# Minibinder substitutions at a flavodoxin-like fold interface

A tyrosine at the start of a helix marks the binding site on this flavodoxin-like fold domain-containing protein from Bacillales. The site continues along that helix and across a neighboring β-strand.

Target sequence: MNMAKVLYITAHPHDETVSYSMATAKAFIESYKEANPSDEVVHIDLYKENIPHIDADVFAGWGKLQSGAGFDTLSAEEQAKVARLNELSDQFVSADKYVFVSPLWNFSFPPVLKAYIDSVAVAGKTFKYTEQGPVGLLTDKKKLSHPSTWRILL

Starting binder, 67 residues: QLFYFLIIAFRLEHLLGGRLLNIEMAGNIVIIFFEEPDDEPEPTFTEEEAEEIDEIIEKATEELSKR

Co-folded model of the target and the binder:
């Protein structure tokens, strides 16, 4: 009986033997798996994944699609990046629970984490704009729908 | 809530010196952020830090396990 799908999202190039965040995360995820043996835990290692940046190819591809062009009319690079971004946001929507693991370097988190957040913050899919600002669309996950969360990111 | 909690964790890290602080729980989300200076080759937790982490991990496991 599958009770939940958990995305275990890590933004560190190293493992638990050299990273405080990864060592703590390993202890946590093992504790979670022990308490929830029927749950599916999917590890998304952001340093091993292809995480496209929101760049000119992405803007061009999105612009064409928004104006009614077919996906097959996009350039190869536009198609690859747009498809991968959709894959990431679909994966995000498909899960029930989320664990984010990151070091803080230079008073911030690594750029790849921001790129991942950009890929899953999708207007019309994970949030929408309202008169009061952005509001989440994943209402079955309660905490992801709060307007102030999305306002800060957009 | 995801992005709001990331921003709060970042602000708290700046206020408290940026160490073992950032295991945040919000319903279906757990966030684990630690300051990791480049010049420290291996993670070493004091006995007190390890005990605090274990308590937080237990609580975070219970919270994330809720259906």
């Amino acid at each position: 009986m599958n009770m939940a799908k958990v995305l275990y999202i890590t933004a560190h190039p190293h493992d638990e033997t050299v990273s405080y965040s990864m060592a703590t995360a390993k202890a946590f995820i093992e504790s979670y798996k022990e308490a929830n043996p029927s749950d599916e835990v999917v590890h998304i290692d952001l340093y091993k994944e292809n995480i496209p940046h929101i760049d000119a190819d992405v803007f061009a591809g999105w612009g064409k699609l928004q104006s009614g062009a077919g996906f097959d009319t996009l350039s190869a690079e536009e198609q690859a990046k747009v498809a991968r971004l959709n894959e990431l946001s679909d994966q995000f929507v498909s899960a029930d629970k989320y664990v984010f693991v990151s070091p803080l370097w230079n008073f911030s988190f690594p750029p790849v984490l921001k790129a991942y957040i950009d890929s899953v913050a999708v207007a019309g899919k994970t949030f929408k704009y309202t008169e009061q600002g952005p509001v989440g669309l994943l209402t079955d996950k309660k905490k992801l729908s709060h307007p102030s969360t999305w306002r800060i990111l957009l | 809530q995801l992005f709001y909690f990331l921003i709060i964790a970042f602000r708290l890290e700046h206020l408290l010196g940026g160490r073992l602080l950032n295991i945040e729980m919000a319903g279906n989300i757990v966030i684990i952020f630690f300051e990791e200076p480049d010049d420290e080759p291996e993670p070493t937790f004091t006995e007190e830090e390890a005990e605090e982490i274990d308590e937080i991990i237990e609580k975070a496991t219970e919270e994330l396990s809720k259906r």

All structures are models, and all outcomes are computed from them rather than measured.

Initially, the binder's third strand pairs with the target backbone at Tyr98, Phe100, Ser102 and Leu104. The following binder loop surrounds the tyrosine, Tyr20, and the binder helix lies against target Phe28. Each candidate carries substitutions in the template, the best binder so far, and is compared with it.

## 1. S65D

When S65D is introduced into the template, predicted binding is greatly weakened. Ser65, in the binder helix, hydrogen-bonds to target Asn36, whereas the aspartate variant cannot be placed reliably. This position may suit a small, neutral side chain better than a carboxylate.

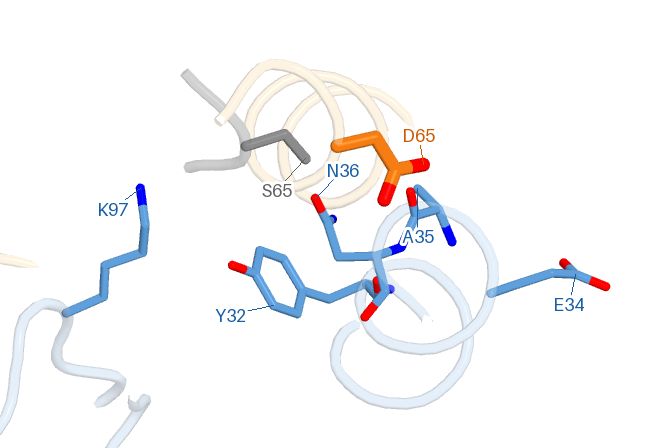
S65D overlaid on the earlier pose near target Asn36 and Lys97, with the old side chain gray, the new one orange and target residues blue. Each close-up shows one of several predicted models, with close polar atoms joined by dashes; the text goes by what most predictions agree on, which may be fewer bonds.

## 2. R19I/F34I/P43V

Predicted binding strength for R19I/F34I/P43V is higher than for the template. In the binder's second strand, Ile19 meets target Tyr20, where arginine had no stable partner. Ile34 keeps the strand pairing and adds target Thr24 to its contacts. Loop residue Val43 reaches target Ala23 and forms a backbone hydrogen bond with Thr17, plausibly using the amide hydrogen that proline lacks. The contributions cannot be separated, and all three substitutions enter the template.

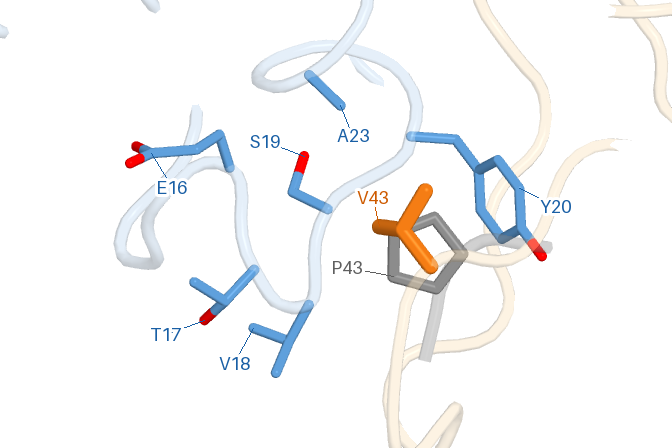
P43V beside target Thr17, Val18, Ser19, Tyr20 and Ala23.

## 3. F45L

In a word, the prediction for F45L is worse. Binder Phe45 rests against target Tyr20; leucine loses this contact and the pose moves. An aromatic ring probably offers the reach and flat surface needed to meet the tyrosine from this loop.

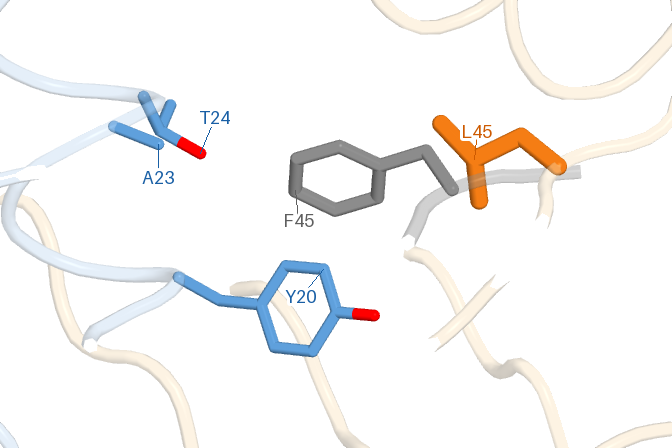
F45L near target Tyr20, Ala23 and Thr24.

## 4. F10Y/I29V/I32Y

Introducing F10Y/I29V/I32Y sharply weakens predicted binding, leaving no dependable model of the complex. Binder Phe10 has no stable target contact, but the other positions lie in the pairing strand: Ile29 touches target Phe100 and Leu144, and Ile32 touches Thr24, Ala25, Phe28 and Val101. Valine may underfill the first site or tyrosine crowd the second.

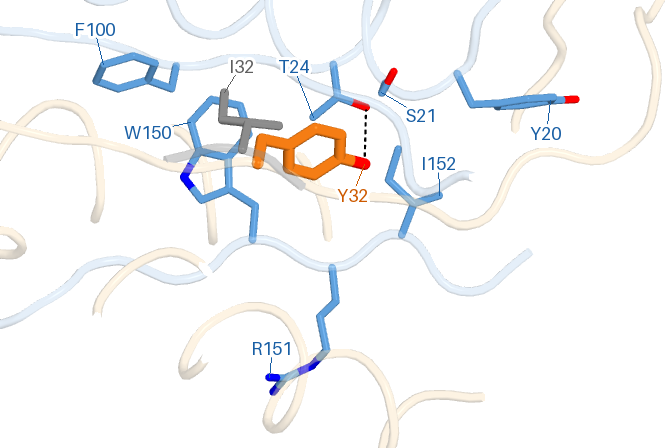
I32Y with target Tyr20, Ser21, Thr24 and Phe100.

## 5. L2I/Y4W/K66F

The L2I/Y4W/K66F variant is expected to bind less strongly than the template. Binder position 2 stays off the target, and Trp4 loses the tyrosine's marginal contact with target Ile152. At the helix end, Phe66 lacks the backbone hydrogen bond that Lys66 makes to target Lys97. The new aromatic groups thus add bulk without finding partners.

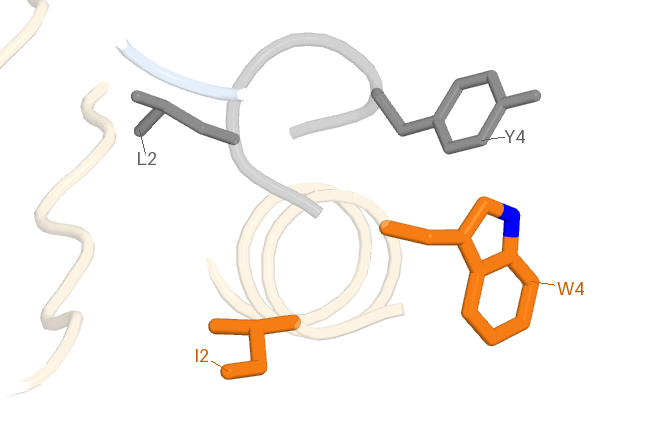
Y4W and L2I, with the old binder overlaid on the new pose and no target residue near enough to draw.

## 6. L2F/N28S/E35F

The computed verdict on L2F/N28S/E35F is much worse, and no credible pose emerges. In the template, binder Leu2 has no lasting contact and Glu35 only grazes target Leu104. Asn28, just before the pairing strand, hydrogen-bonds to target Lys97 and pairs with Tyr98. Shortening it may loosen this end of the interface, although the phenylalanines could also be responsible.

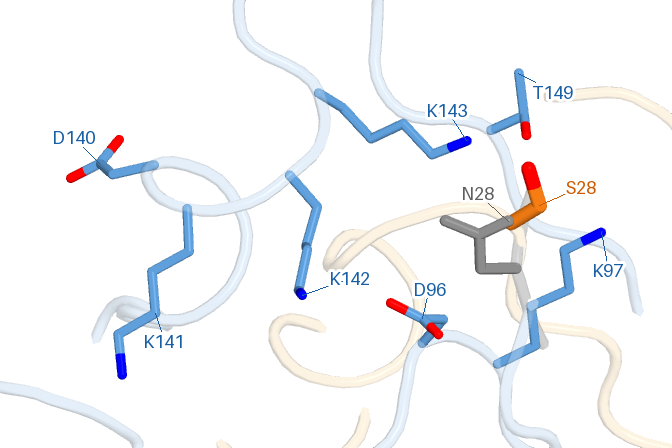
N28S near target Asp96, Lys97, Lys142 and Lys143.

## 7. I31L

When I31L is introduced, predicted binding improves. Both side chains lie against target Phe100, but with leucine, nearby binder Phe33 also reaches Phe100 and Leu113, and Asn28 bonds to the target backbone at Lys142. Contacts with target Val101 and Pro103 are lost. Moving the side-chain branch away from the backbone may let the strand settle better on this hydrophobic surface. Leu31 joins the template.

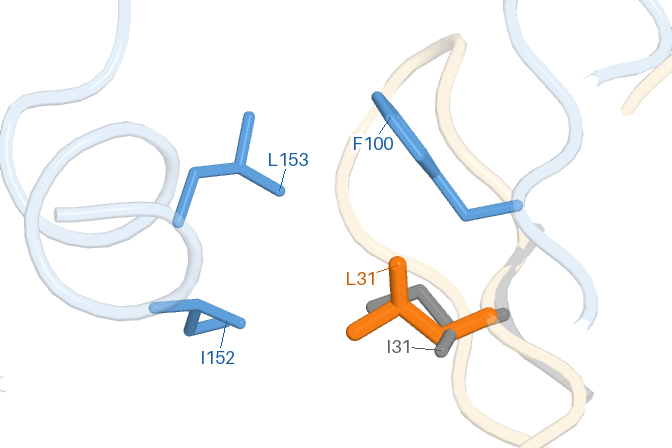
I31L beside target Phe100, Ile152 and Leu153.

## 8. F5N/I34P/R67Q

Modelled binding for F5N/I34P/R67Q falls far below that of the template, with no reliable pose. Binder Phe5 normally touches target Ile152, Arg67 forms a salt bridge with target Asp39, and Ile34 pairs with target Ser102 and Leu104. Proline cannot donate a backbone hydrogen bond, making it a likely but unproven cause.

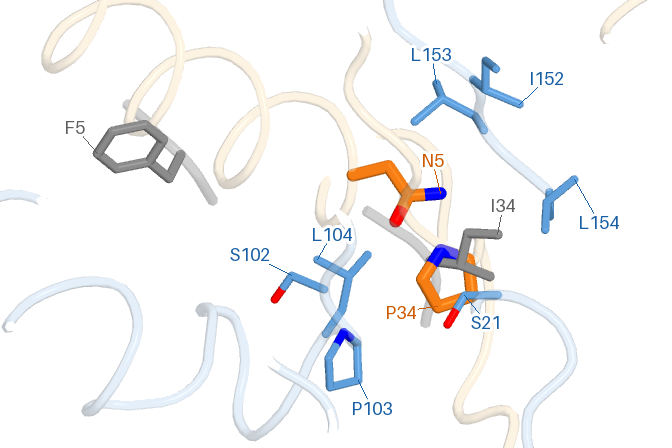
I34P and F5N with target Ser102, Pro103, Leu104 and Ile152.

## 9. V30M/F33V/L64F

V30M/F33V/L64F is, in a word, worse by prediction. Binder Met30 preserves the valine's contacts, and Phe64 in the helix adds target Val99. Val33 keeps only target Leu104 from a patch that includes Phe100, Phe109 and Leu113. The pose shifts and binder Arg67 loses its salt bridge. Either the smaller residue at 33 or crowding around target Phe28 could account for the decline.

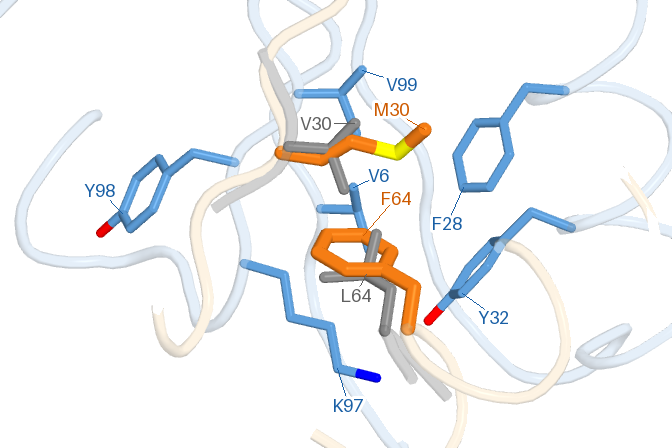
L64F and V30M near target Phe28, Tyr32, Lys97 and Val99.

## 10. F45I/T61H/S65Y

With F45I/T61H/S65Y in the template, predicted binding is severely weakened and the binder's placement is uncertain. Isoleucine removes the ring that meets target Tyr20. Larger side chains also replace binder Thr61 and Ser65, whose hydroxyls bond to target Ser31 and Asn36, and may not fit between the helices.

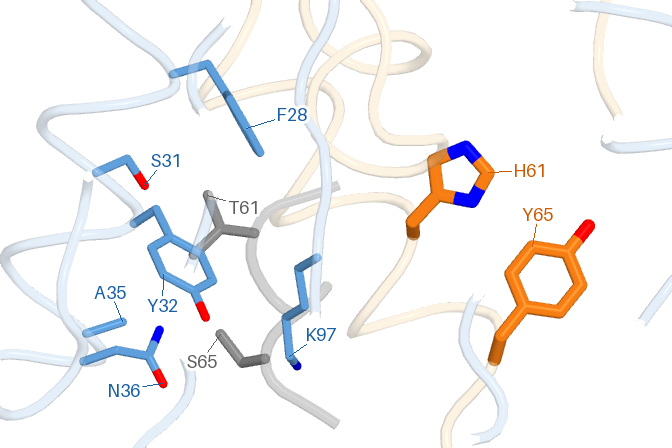
T61H and S65Y overlaid on the earlier pose near target Ser31, Ala35 and Asn36.

## 11. F33H

Predicted binding strength for F33H is lower than for the template. Of the phenylalanine's target partners, histidine retains only Phe109, and adjacent binder Ile34 loses its backbone bond to Ser102. The smaller, more polar imidazole may suit this hydrophobic patch less well than a six-membered ring.

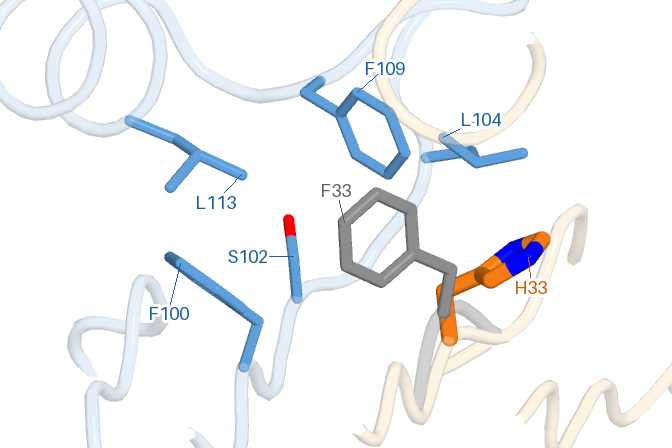
F33H among target Phe100, Ser102, Leu104, Phe109 and Leu113.

## 12. I19V/E35Q/E36H

Summed up briefly, the prediction for I19V/E35Q/E36H is far worse. Binder Val19 no longer reaches target Tyr20, while Gln35 settles against Leu104. Binder Glu36 hydrogen-bonds to target His12, Ser19, Ser21 and the backbone at the helix start; His36 instead lies against Leu104 and Trp105 in a shifted pose. Carboxylates suit the free amide groups at helix starts, so losing this one may matter most.

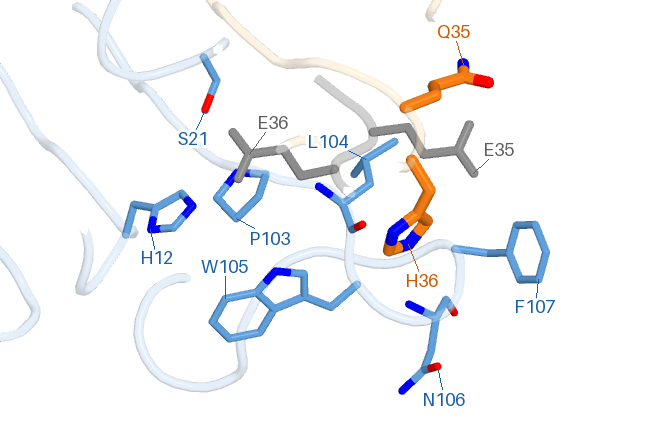
E36H and E35Q near target His12, Ser21, Leu104 and Trp105.

## 13. A26G

Introducing A26G leaves predicted binding essentially unchanged, although the pose moves. Ala26, in the binder's second strand, only brushes target Thr149, and glycine makes no stable contact. The methyl group appears to contribute little, and the template keeps alanine.

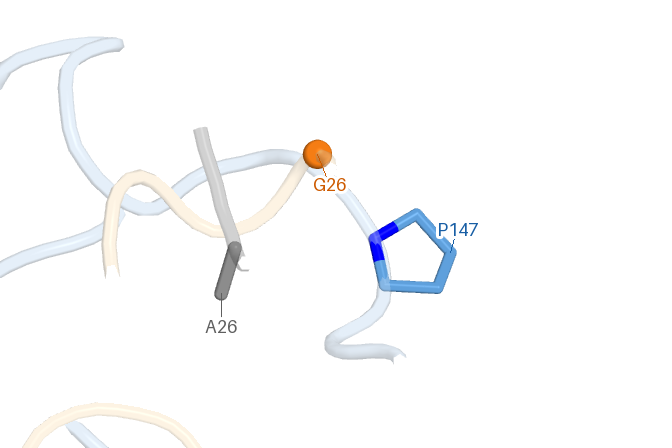
A26G near target Pro147, with the old binder overlaid on the new pose.

## 14. N28P

The N28P variant seems, in the model, to bind more weakly than the template. Binder Pro28 still touches target Lys97 and pairs with Tyr98, but lacks the asparagine's hydrogen bond to the Lys142 backbone. The pose shifts, and binder Lys66 and Arg67 lose their bonds to target Lys97 and Asp39. A polar amide may help position this end of the binder.

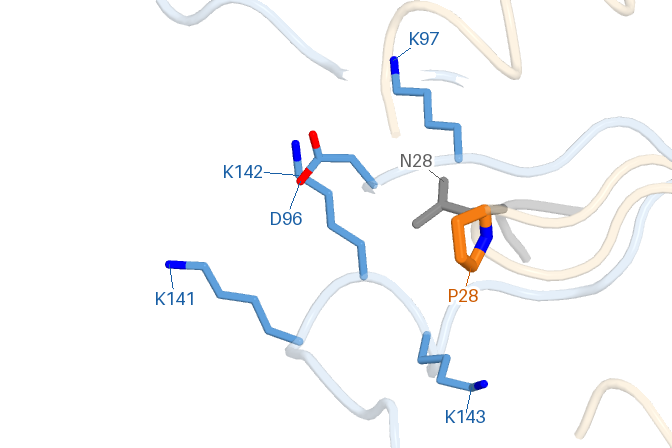
N28P beside target Asp96, Lys97 and Lys142.

## 15. Y4Q/F33A/E42F

For Y4Q/F33A/E42F, the one-word prediction is worse. Binder positions 4 and 42 remain peripheral, skimming target Arg151 and the region around Val18, respectively. Ala33 touches only target Leu104, leaving Phe109 without its aromatic partner. This is the most evident loss, though it is not tested alone.

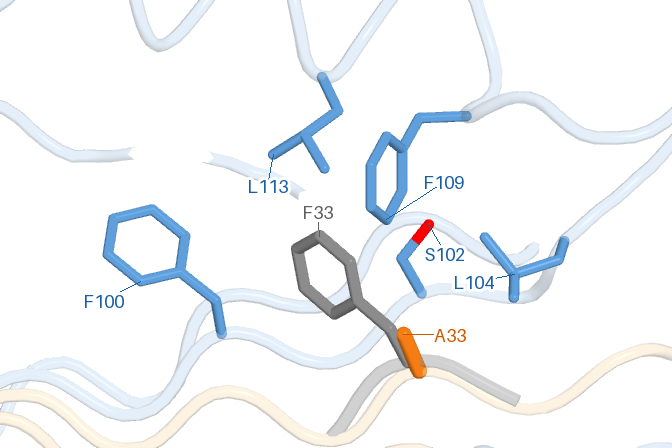
F33A with target Phe100, Leu104, Phe109 and Leu113.

## 16. F5L/L31I/E40D

When F5L/L31I/E40D is introduced, predicted binding weakens. Binder Leu5 still meets target Ile152, and Asp40 preserves the hydrogen bond to Tyr20. Restoring Ile31, however, undoes the contacts gained in candidate 7, including those of binder Phe33 with target Phe100 and Leu113. The reversion is therefore a plausible cause.

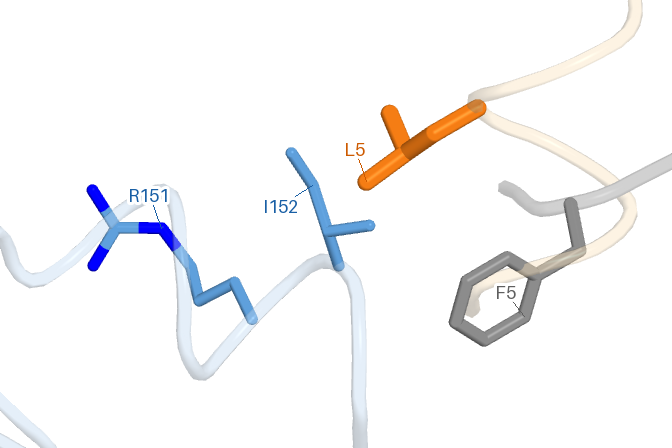
F5L near target Arg151 and Ile152, with the old binder overlaid on the new pose.

## 17. L6V/L31I/L64M

Computed binding strength for L6V/L31I/L64M is below that of the template. Binder position 6 stays clear of the target, while Met64 extends to target Val6 and Val99. With Ile31, binder Phe33 again loses target Phe100. The methionine's added reach apparently does not offset the other changes.

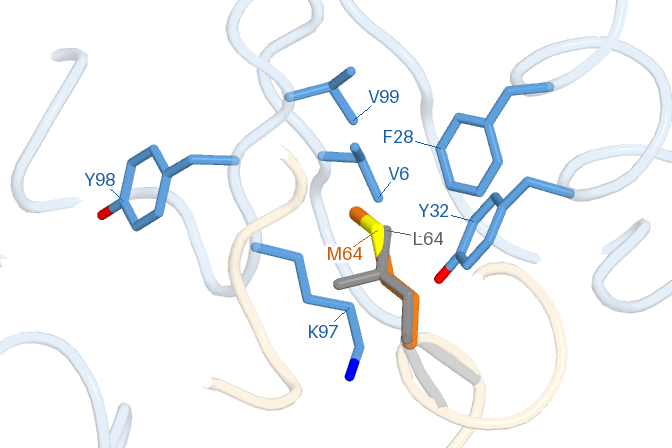
L64M among target Val6, Phe28, Tyr32, Lys97 and Val99.

## 18. I34E/E40Y/L64Y

In brief, I34E/E40Y/L64Y is predicted to be much worse. Binder Glu34 bonds to target Ser19 and Ser21 but gives up the pairing with Ser102. Binder Tyr40 leaves target Tyr20 for His12 and His14, and Tyr64 adds a bond to the Tyr98 backbone. The pose shifts, taking binder Phe33 off target Phe100, Phe109 and Leu113. The new hydrogen bonds may come at the expense of the strand's fit.

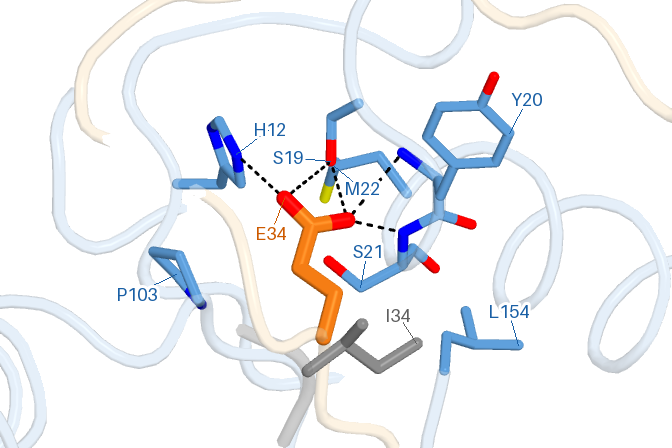
I34E near target His12, Ser19, Tyr20 and Ser21.

## 19. F33Y/I34T/E35N

Introducing F33Y/I34T/E35N improves predicted binding, and all three substitutions are retained. Binder Tyr33 touches only target Phe109, Thr34 keeps the backbone pairing without the isoleucine's side-chain contacts, and Asn35 still grazes Leu104. These local changes do not explain the gain, but the pose also shifts. Binder Leu12 and Leu15 now meet target Tyr20, and Leu21 meets Thr24. Binder Glu36 releases target His12 and Ser19, which bond to binder Asp38 in this arrangement. The repacking may be responsible, though no single substitution can be credited.

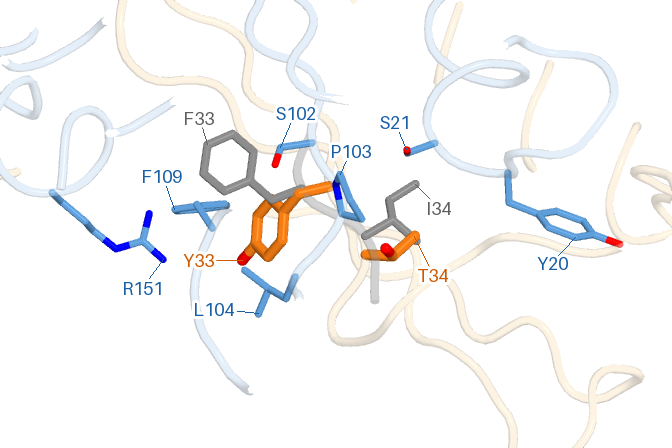
I34T and F33Y with target Tyr20, Ser102, Leu104 and Phe109.

## Final design and preferences of the site

Candidate 19 is the best design overall. Its interface is modelled with confidence, and its predicted binding is far better than that of the starting binder. It carries R19I/I31L/F33Y/I34T/E35N/P43V.

Final binder: QLFYFLIIAFRLEHLLGGILLNIEMAGNIVLIYTNEPDDEPEVTFTEEEAEEIDEIIEKATEELSKR

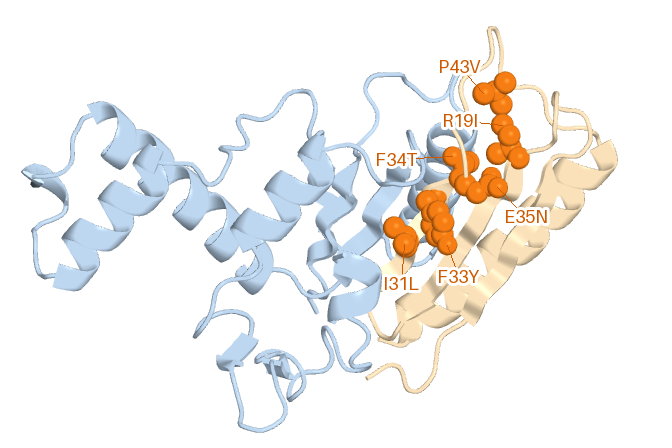
The final complex, with the target pale blue, the binder pale orange and side chains that differ from the start as orange spheres.

The predictions favor a binder strand that pairs with the target from Tyr98 to Leu104, entered through Asn28 and lined with aliphatic side chains at 29 to 32. Leucine is preferred to isoleucine at 31, against target Phe100. Position 33 does best with phenylalanine or tyrosine facing target Phe109, and 34 accepts isoleucine or threonine, both of which preserve the pairing.

Around target Tyr20, the models favor hydrophobic cover from binder Leu12, Leu15, Val43 and the ring of Phe45. They also favor a carboxylate near target His12, Ser19 and Ser21, supplied first by binder Glu36 and finally by Asp38. The binder helix presents Ile57, Ala60 and Leu64 to target Phe28, and the small hydroxyl side chains of Thr61 and Ser65 to target Ser31 and Asn36.

Single substitutions argue against proline at binder position 28, histidine at 33, leucine at 45 and aspartate at 65. Combined substitutions suggest, less firmly, avoiding small aliphatic residues at 33, proline or glutamate at 34, and added bulk at 32, 61 or 64. Extra local contacts do not ensure better predicted binding, particularly when they accompany a loss of strand pairing.